The target is the glycine cleavage system H protein from an unclassified member of the Nitrosomonadales. The site is a patch of strands and adjoining loops, with exposed hydrophobic side chains lying among charged ones.

Target sequence: MRTINELKFSQDHVWLAHIDSNKYHLGITDFAQDLLGDIVFVDIKLNVAIPPNSPLGIIESVKTASDIVSPANIKVIGLNPLIEKSPETINDKPYETWICEITLDSDVEIDNLLNYEHYLDLIKE

Starting nanobody: QVQLVESGGGLVQAGGSLRLSCAASGSIDANAHLGWYRQAPGKQRELVAAILTNGSIKYADSVKGRFTLSRDNAKNTVYLQMNSLKPEDTAVYYCNVLLDKLYWGQGTQVTVSS

A model of the two together, with the target as the first chain:
């Protein structure tokens, strides 16, 4: 079981959690799910390489849509089946509900991501 | 830079039909996520229908069975066929596409009179 202090955060409100080897889980933050409102769909680009600052997918909520911006050179290798059945679980448990499993080319690509404390500083008004 | 232009809106009696078009100024990838959204006066924008990257189509519950989303890749255009229209379908309708970023059109007005 991982803690929020083990997560890495991007300026685009994406979090990464290390699983093993070069594999990570990717999700969105509590701040992001709150801005979106009730999530109805998540559509993720599967099996393609995605460069940093490019969309890996889109989240659709009852009130808006937002792209999910990749923080690194990644490939999405799997989707969380819970998201296909119950995407609203992201609203309830954003740090437990990973959206996709990804691979990174190198861990160096995420050295500049934020820890939770610095991420909280980012989202202050 | 991609520009999206919606057309086909207008005034229609309840029970009637309209066909909306979303034409892109540039090429759209055949697998691109495409969506139609609407915003009624005083309300938040909401999803109407979307084509996902795997080709499946999702509809909002309020429009299932009445609206049909399709695409014509040769014309670089997405269509929303709206049948059995109701006054609550009155809104500005927007299309979007996910390419190198999320692009939105400027909208077309649909007004359904009782």
């Amino acid at each position: 079981m991982r803690t929020i202090n083990e997560l890495k955060f991007s300026q685009d409100h994406v979090w990464l959690a290390h699983i093993d080897s070069n594999k990570y889980h990717l999700g969105i933050t509590d701040f992001a799910q709150d801005l979106l409102g009730d999530i109805v769909f998540v559509d993720i680009k599967l099996n393609v390489a995605i460069p940093p600052n490019s969309p890996l997918g889109i989240i659709e909520s009852v009130k808006t849509a937002s792209d999910i911006v990749s923080p690194a050179n990644i490939k999405v290798i799997g989707l969380n089946p819970l998201i296909e059945k119950s995407p609203e679980t992201i609203n309830d448990k954003p740090y437990e509900t990973w959206i996709c499993e990804i691979t990174l080319d190198s861990d160096v690509e995420i050295d500049n991501l934020l820890n939770y404390e610095h991420y909280l500083d980012l989202i202050k008004e | 830079q991609v520009q999206l232009v919606e057309s086909g809106g207008g005034l229609v009696q309840a029970g009637g039909s309209l066909r909306l078009s979303c034409a892109a100024s540039g090429s759209i990838d055949a697998n691109a996520h495409l969506g139609w959204y609407r915003q009624a006066p005083g309300k938040q924008r909401e999803l109407v229908a979307a084509i996902l990257t795997n080709g499946s189509i999702k509809y909002a519950d309020s429009v299932k069975g009445r609206f049909t989303l399709s695409r014509d890749n040769a014309k670089n255009t997405v269509y929303l066929q709206m049948n059995s229209l109701k006054p609550e379908d009155t809104a500005v309708y927007y299309c979007n596409v996910l390419l190198d970023k999320l692009y939105w059109g400027q909208g077309t007005q649909v007004t359904v009179s009782s």

Numbering runs sequentially along each chain, not by an antibody scheme. All structures and binding effects here are computed, not measured, and may be mistaken. Each nanobody mutant is compared with the reference, the best design so far.

## Positions 53 and 102

Problem: What happens with lysine in place of Thr53 (CDR2) and phenylalanine in place of Leu102 (CDR3)?

Solution: The mutant ranks far lower and cannot be placed reliably on the target. Thr53 hydrogen-bonds to target Asp43, and Leu102 rests against target Ile58 and Ala65. Disturbing either could be responsible.

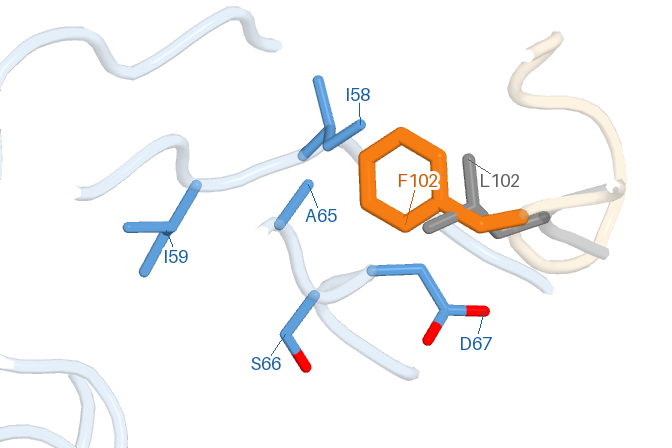
Phenylalanine in place of Leu102, overlaid on the earlier pose near target Ile58 and Ala65, with the old side chain gray, the new orange and target residues blue. Here and below, any dashes link polar atoms that lie close in one sampled model; the text goes by what most predictions agree on, which may be fewer bonds.

## Isoleucine at 98

Problem: How does isoleucine in place of Leu98 (CDR3) fare?

Solution: It is predicted to bind more weakly, and its pose is uncertain. Leucine lies across target Pro55, Gly57 and Ile58. Isoleucine is equally hydrophobic but branches nearer the backbone, which may suit this surface less well.

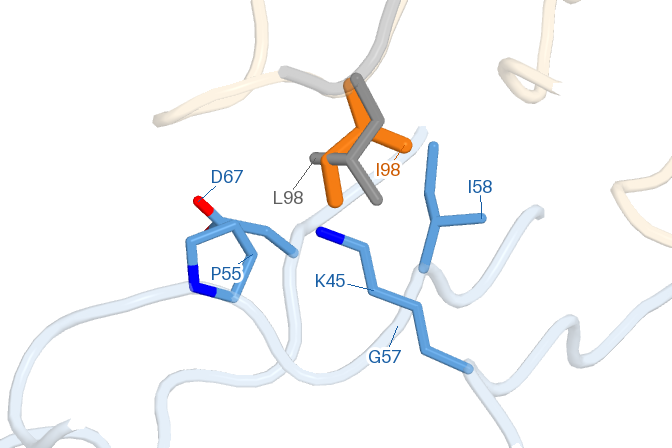
Isoleucine in place of Leu98, beside target Pro55, Gly57 and Ile58.

## Arginine at 96

Problem: What does arginine in place of Asn96 (CDR3) do?

Solution: It is predicted to be strongly deleterious. Asparagine only grazes target Ala65. No dependable pose emerges for the mutant, but the long arginine may simply lack room.

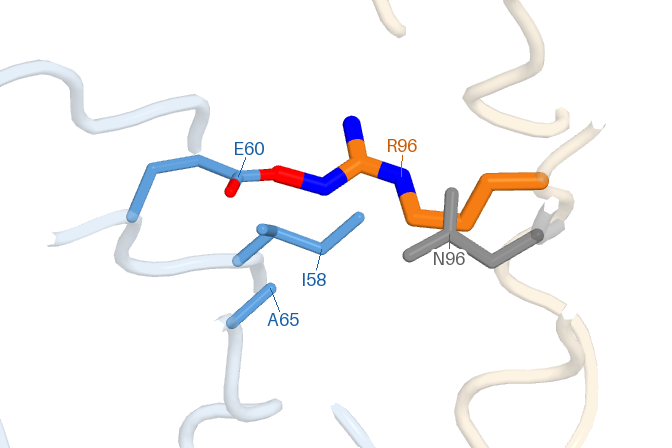
Arginine in place of Asn96, near target Ile58, Glu60 and Ala65.

## Alanine at 101

Problem: Does alanine in place of Lys101 (CDR3) matter?

Solution: The mutation is predicted to be neutral and is not kept. Lysine merely brushes target Pro55 and Asp67, so its charge probably contributes little. Alanine still skims Pro55, while binder Leu98 and Leu99 pick up contacts with target Lys45.

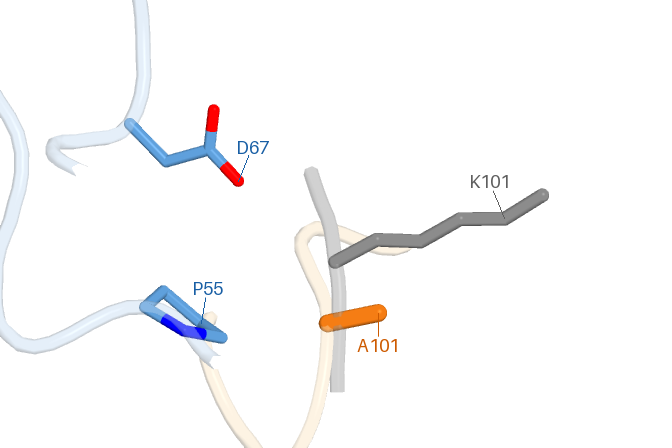
Alanine in place of Lys101, near target Pro55 and Asp67.

## Valine at 98

Problem: What about valine in place of Leu98?

Solution: Expect a much weaker binder, with no trustworthy pose. Valine branches early, like isoleucine, and is smaller too, so it probably covers target Pro55, Gly57 and Ile58 even less well.

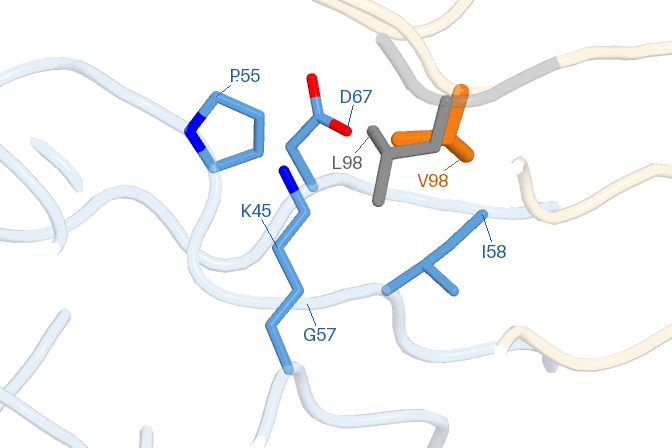
Valine in place of Leu98, beside target Pro55, Gly57 and Ile58.

## Phenylalanine at 53

Problem: How does phenylalanine in place of Thr53 compare?

Solution: It is predicted to bind far more tightly and becomes the reference. Threonine's side-chain hydrogen bond to target Asp43 goes, but the backbone bond stays, and the ring extends over target Ile44, Lys45 and Gly57. Glycine has no side chain, so it plausibly leaves room for a flat ring. Binder His33 also gains a hydrogen bond to target Glu60.

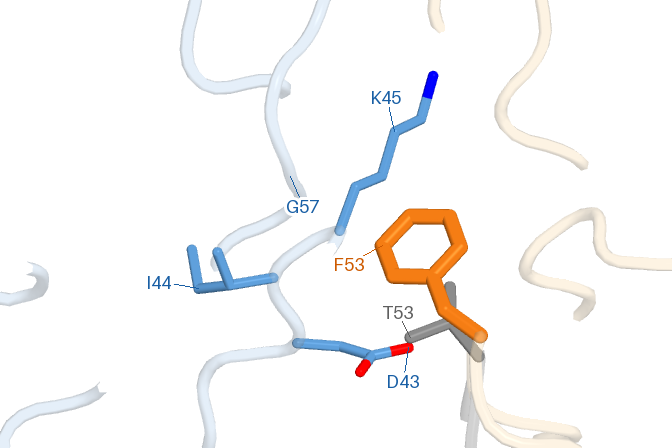
Phenylalanine in place of Thr53, with target Asp43, Ile44, Lys45 and Gly57.

## Histidine at 100, glycine at 102

Problem: What follows from histidine in place of Asp100 and glycine in place of Leu102, both in CDR3?

Solution: The pair ranks far lower, leaving the pose in doubt. Asp100 hardly reaches target Pro55, whereas Leu102 covers target Ile58, Ala65 and Ser66. Losing that side chain is a plausible cause, though neither mutation is tested alone.

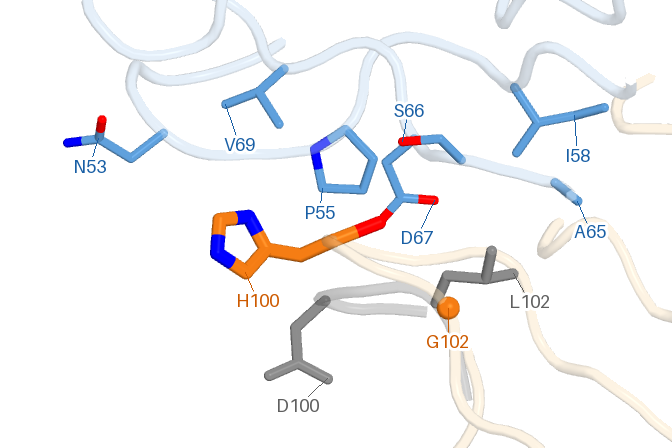
Histidine in place of Asp100 and glycine in place of Leu102, near target Pro55, Ile58 and Ala65.

## Positions 53 and 99

Problem: How do tyrosine in place of Phe53 and tyrosine in place of Leu99 (CDR3) perform together?

Solution: This mutant is expected to be a weaker binder. Tyr53 retains the contacts with target Asp43, Ile44 and Lys45 but loses Gly57. Tyr99, like leucine, stays at the fringe of target Lys45 and Pro55.

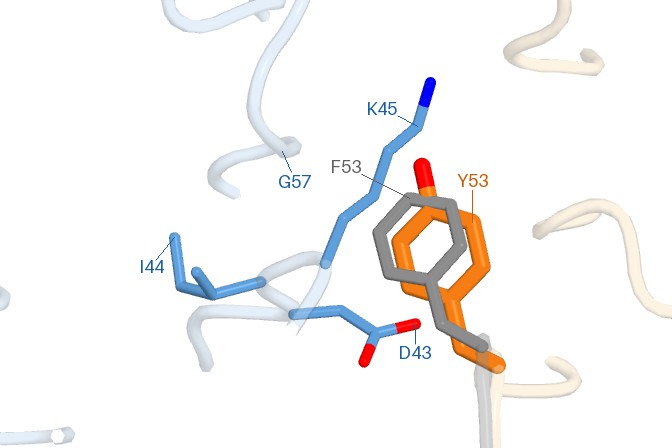
Tyrosine in place of Phe53, with target Asp43, Lys45 and Gly57.

## Tyrosine at 53

Problem: And tyrosine in place of Phe53 alone?

Solution: It also ranks lower, so this mutation could account for the previous result. Contact with target Gly57 again disappears, perhaps because the hydroxyl shifts the ring. Binder Leu102 and Trp104 also lose touch with target Ser66 and Ala65, respectively.

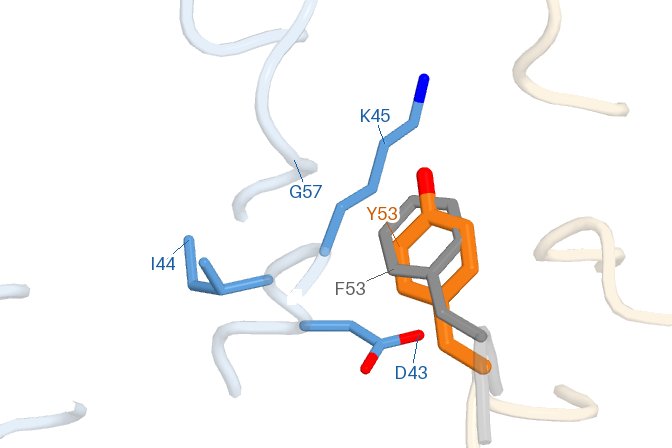
Tyrosine in place of Phe53 as a single mutation, near target Asp43 and Gly57.

## Methionine at 33

Problem: What is the effect of methionine in place of His33 (CDR1)?

Solution: Predicted binding is much weaker. Histidine sits against target Phe41 and Ile58 while hydrogen-bonding to target Asp43 and Glu60. Methionine makes neither bond and moves toward target Lys45 and Gly57, and binder Phe53 loses its Gly57 contact. The two acids appear to need a polar partner.

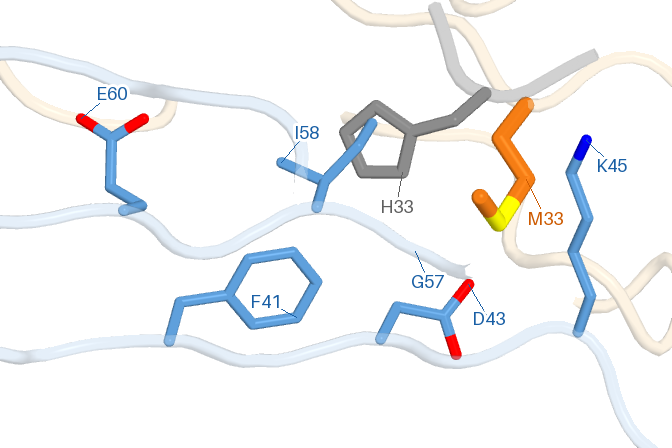
Methionine in place of His33, among target Phe41, Asp43, Ile58 and Glu60.

## Isoleucine at 53

Problem: Where does isoleucine in place of Phe53 rank?

Solution: It ranks lower. Like tyrosine, it holds on to target Asp43, Ile44 and Lys45 but misses Gly57. This suggests that shape matters here as well as hydrophobicity.

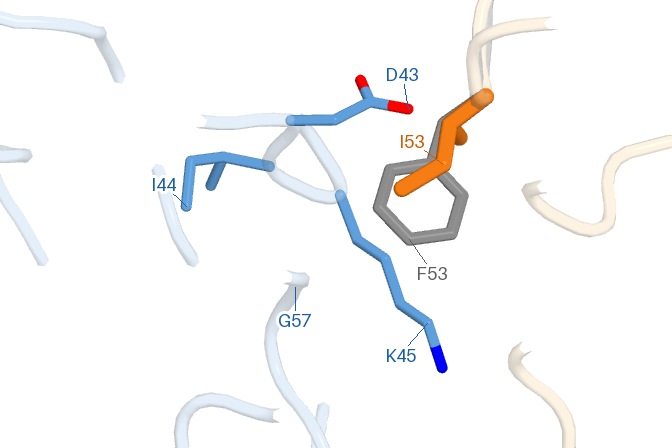
Isoleucine in place of Phe53, with target Asp43, Ile44, Lys45 and Gly57.

## Arginine at 33

Problem: What does arginine in place of His33 bring?

Solution: It ranks about level, so histidine stays. Arginine forms salt bridges with target Asp43 and Glu60 but gives up target Phe41, and CDR3's packing around target Gly57 and Ile58 shifts. Gains and losses may cancel.

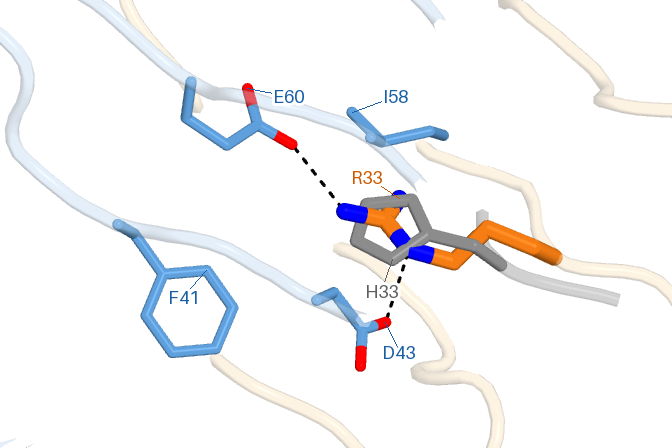
Arginine in place of His33, with target Phe41, Asp43 and Glu60.

## Positions 52 and 58

Problem: What comes of alanine in place of Leu52 and leucine in place of Lys58, both in CDR2?

Solution: Together they are predicted to be beneficial, and both enter the reference. Both positions still touch target Phe41, while position 52 withdraws from target Asp43. Leucine may be a better neighbor for the aromatic ring, and alanine may ease crowding, but their effects cannot be separated. Binder Tyr37 gains contacts with target Ser61 and Lys63.

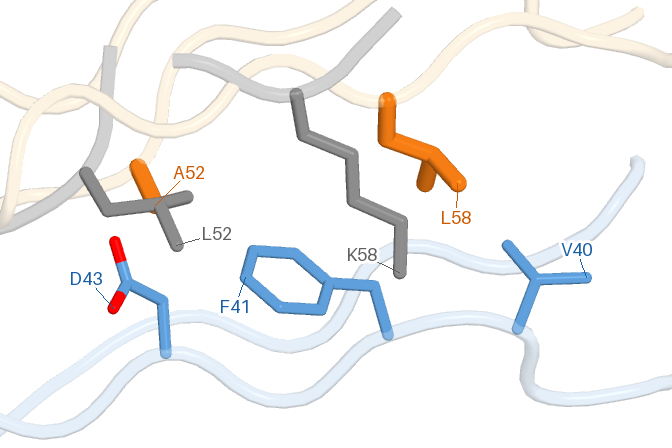
Alanine in place of Leu52 and leucine in place of Lys58, near target Val40, Phe41 and Asp43.

## Histidine at 96

Problem: How does histidine in place of Asn96 do?

Solution: The mutant is expected to be a stronger binder and takes over as the reference. Asparagine only just reaches target Glu60 and Ala65, whereas histidine hydrogen-bonds to Glu60. It seems long enough to engage the acid, yet compact enough to fit where arginine may not.

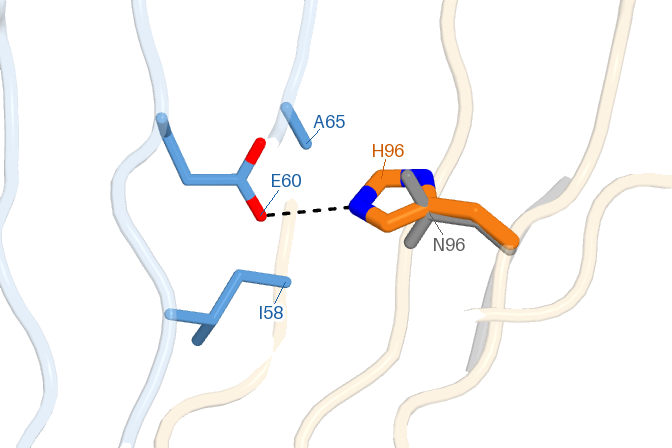
Histidine in place of Asn96, near target Ile58, Glu60 and Ala65.

## Arginine at 33, new background

Problem: What does arginine in place of His33 do in this reference?

Solution: This time it ranks far lower, although salt bridges to target Asp43 and Glu60 form again. In the binder's framework, Arg45 loses hydrogen bonds to target Lys63 and Thr64, and Leu47 parts from Glu60. With His96 now also at Glu60, arginine may be harder to accommodate. A mutation's effect can depend on its neighbors.

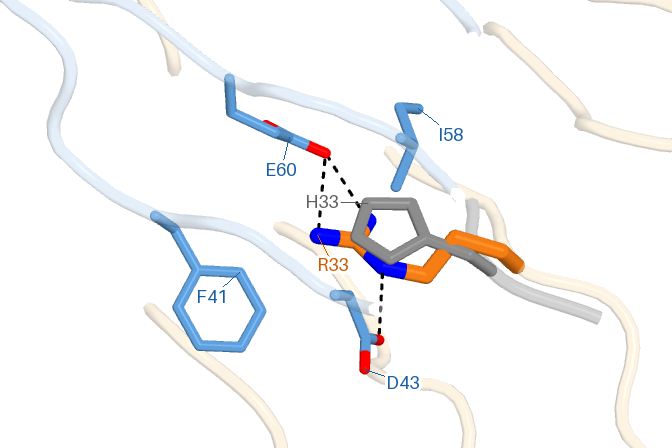
Arginine in place of His33, among target Phe41, Asp43, Ile58 and Glu60.

## Phenylalanine at 33

Problem: What about phenylalanine in place of His33?

Solution: It is predicted to bind more weakly. The ring still meets target Phe41, Asp43 and Ile58 but cannot hydrogen-bond to either acid. Binder Tyr37 also loses its bonds to target Glu60 and Ser61, and a new salt bridge from binder Arg45 to Glu60 apparently falls short of compensating.

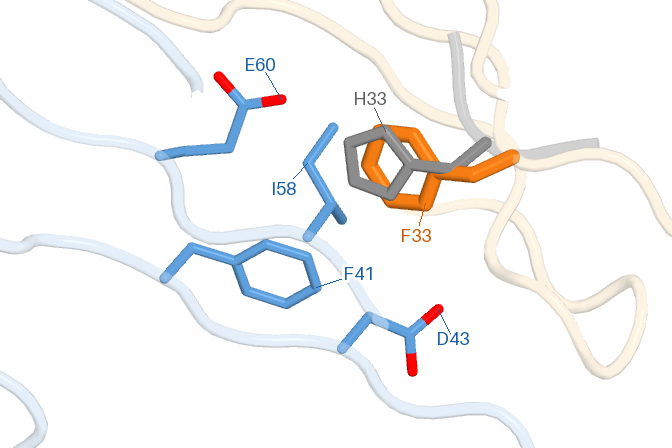
Phenylalanine in place of His33, among target Phe41, Asp43, Ile58 and Glu60.

## Positions 33 and 98

Problem: How do tyrosine in place of His33 and phenylalanine in place of Leu98 combine?

Solution: They are predicted to be highly deleterious, and no credible pose is found. Both original residues contact target Ile58, so two larger rings might crowd it, though either mutation could be the cause.

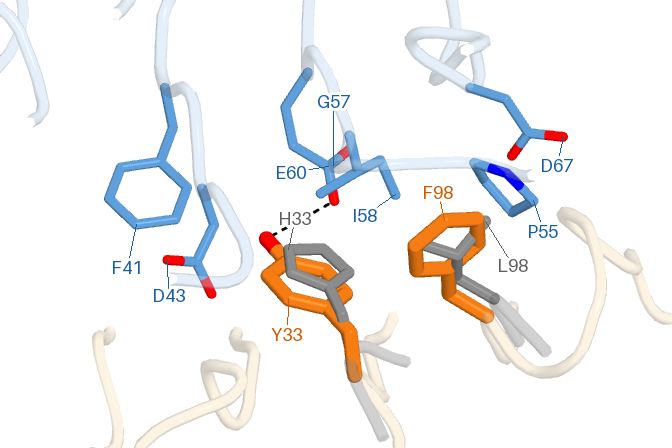
Tyrosine in place of His33 and phenylalanine in place of Leu98, near target Gly57, Ile58 and Glu60.

## Positions 52 and 98

Problem: What results from phenylalanine in place of Ala52 and threonine in place of Leu98?

Solution: A much weaker binder is expected. Phe52 touches target Asp43 as well as Phe41, while binder His33 loses Phe41. Thr98 keeps target Pro55 and hydrogen-bonds to target Asp67, but leaves Gly57 and Ile58. That loss fits the earlier results at 98, though Phe52 may share responsibility.

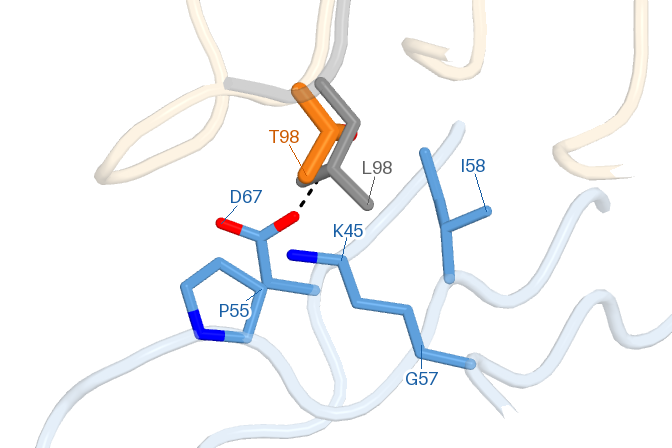
Threonine in place of Leu98, near target Pro55, Gly57, Ile58 and Asp67.

## Asparagine at 100, arginine at 102

Problem: What happens with asparagine in place of Asp100 and arginine in place of Leu102?

Solution: The mutant ranks far lower and lacks a convincing pose. Asp100 is peripheral, while Leu102 spans target Ile58, Ala65, Ser66 and Asp67. Arginine could in principle pair with Asp67, but may suit the nonpolar part of that patch poorly. The two effects are not separated.

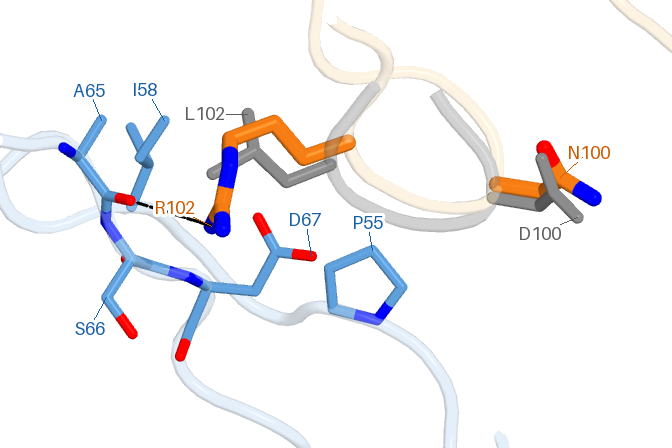
Asparagine in place of Asp100 and arginine in place of Leu102, near target Pro55, Ile58 and Asp67.

## What the target wants

The best design carries Ala52, Phe53, Leu58 and His96. It ranks far higher than the start, and its interface is modelled with confidence.

Final nanobody: QVQLVESGGGLVQAGGSLRLSCAASGSIDANAHLGWYRQAPGKQRELVAAIAFNGSILYADSVKGRFTLSRDNAKNTVYLQMNSLKPEDTAVYYCHVLLDKLYWGQGTQVTVSS

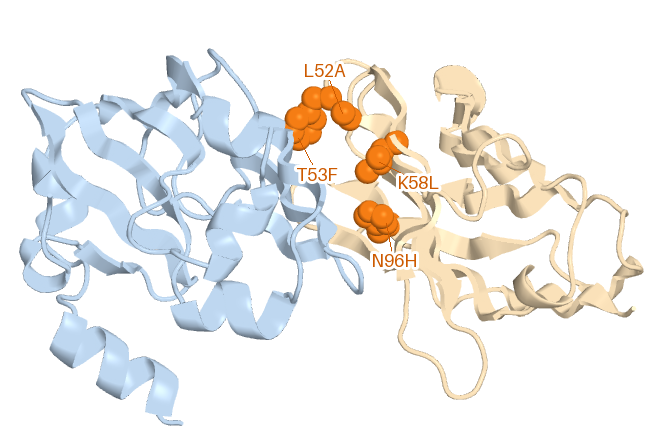
The final complex, with the target pale blue, the binder pale orange and side chains that differ from the start as orange spheres.

The predictions favor compact hydrogen-bonding side chains at the target's acids: binder His33 between Asp43 and Glu60, and binder His96 at Glu60. Around these they favor well-fitted hydrophobic groups. Binder Phe53 reaches target Gly57, binder Leu98 covers target Pro55, Gly57 and Ile58, and the binder's Ala52 and Leu58, tested as a pair, meet target Phe41. Leucine also looks worth keeping at binder position 102, although it was only replaced alongside other mutations. The nanobody's framework contributes too, with Tyr37, Arg45 and Leu47 holding the target stretch from Glu60 to Ala65.

The predictions argue against nonpolar residues at binder position 33, early-branching side chains at 98, and tyrosine or isoleucine instead of phenylalanine at 53. They also discourage adding arginine just because the target offers acids: at 33 and 96 it never ranks higher, even when the salt bridges form.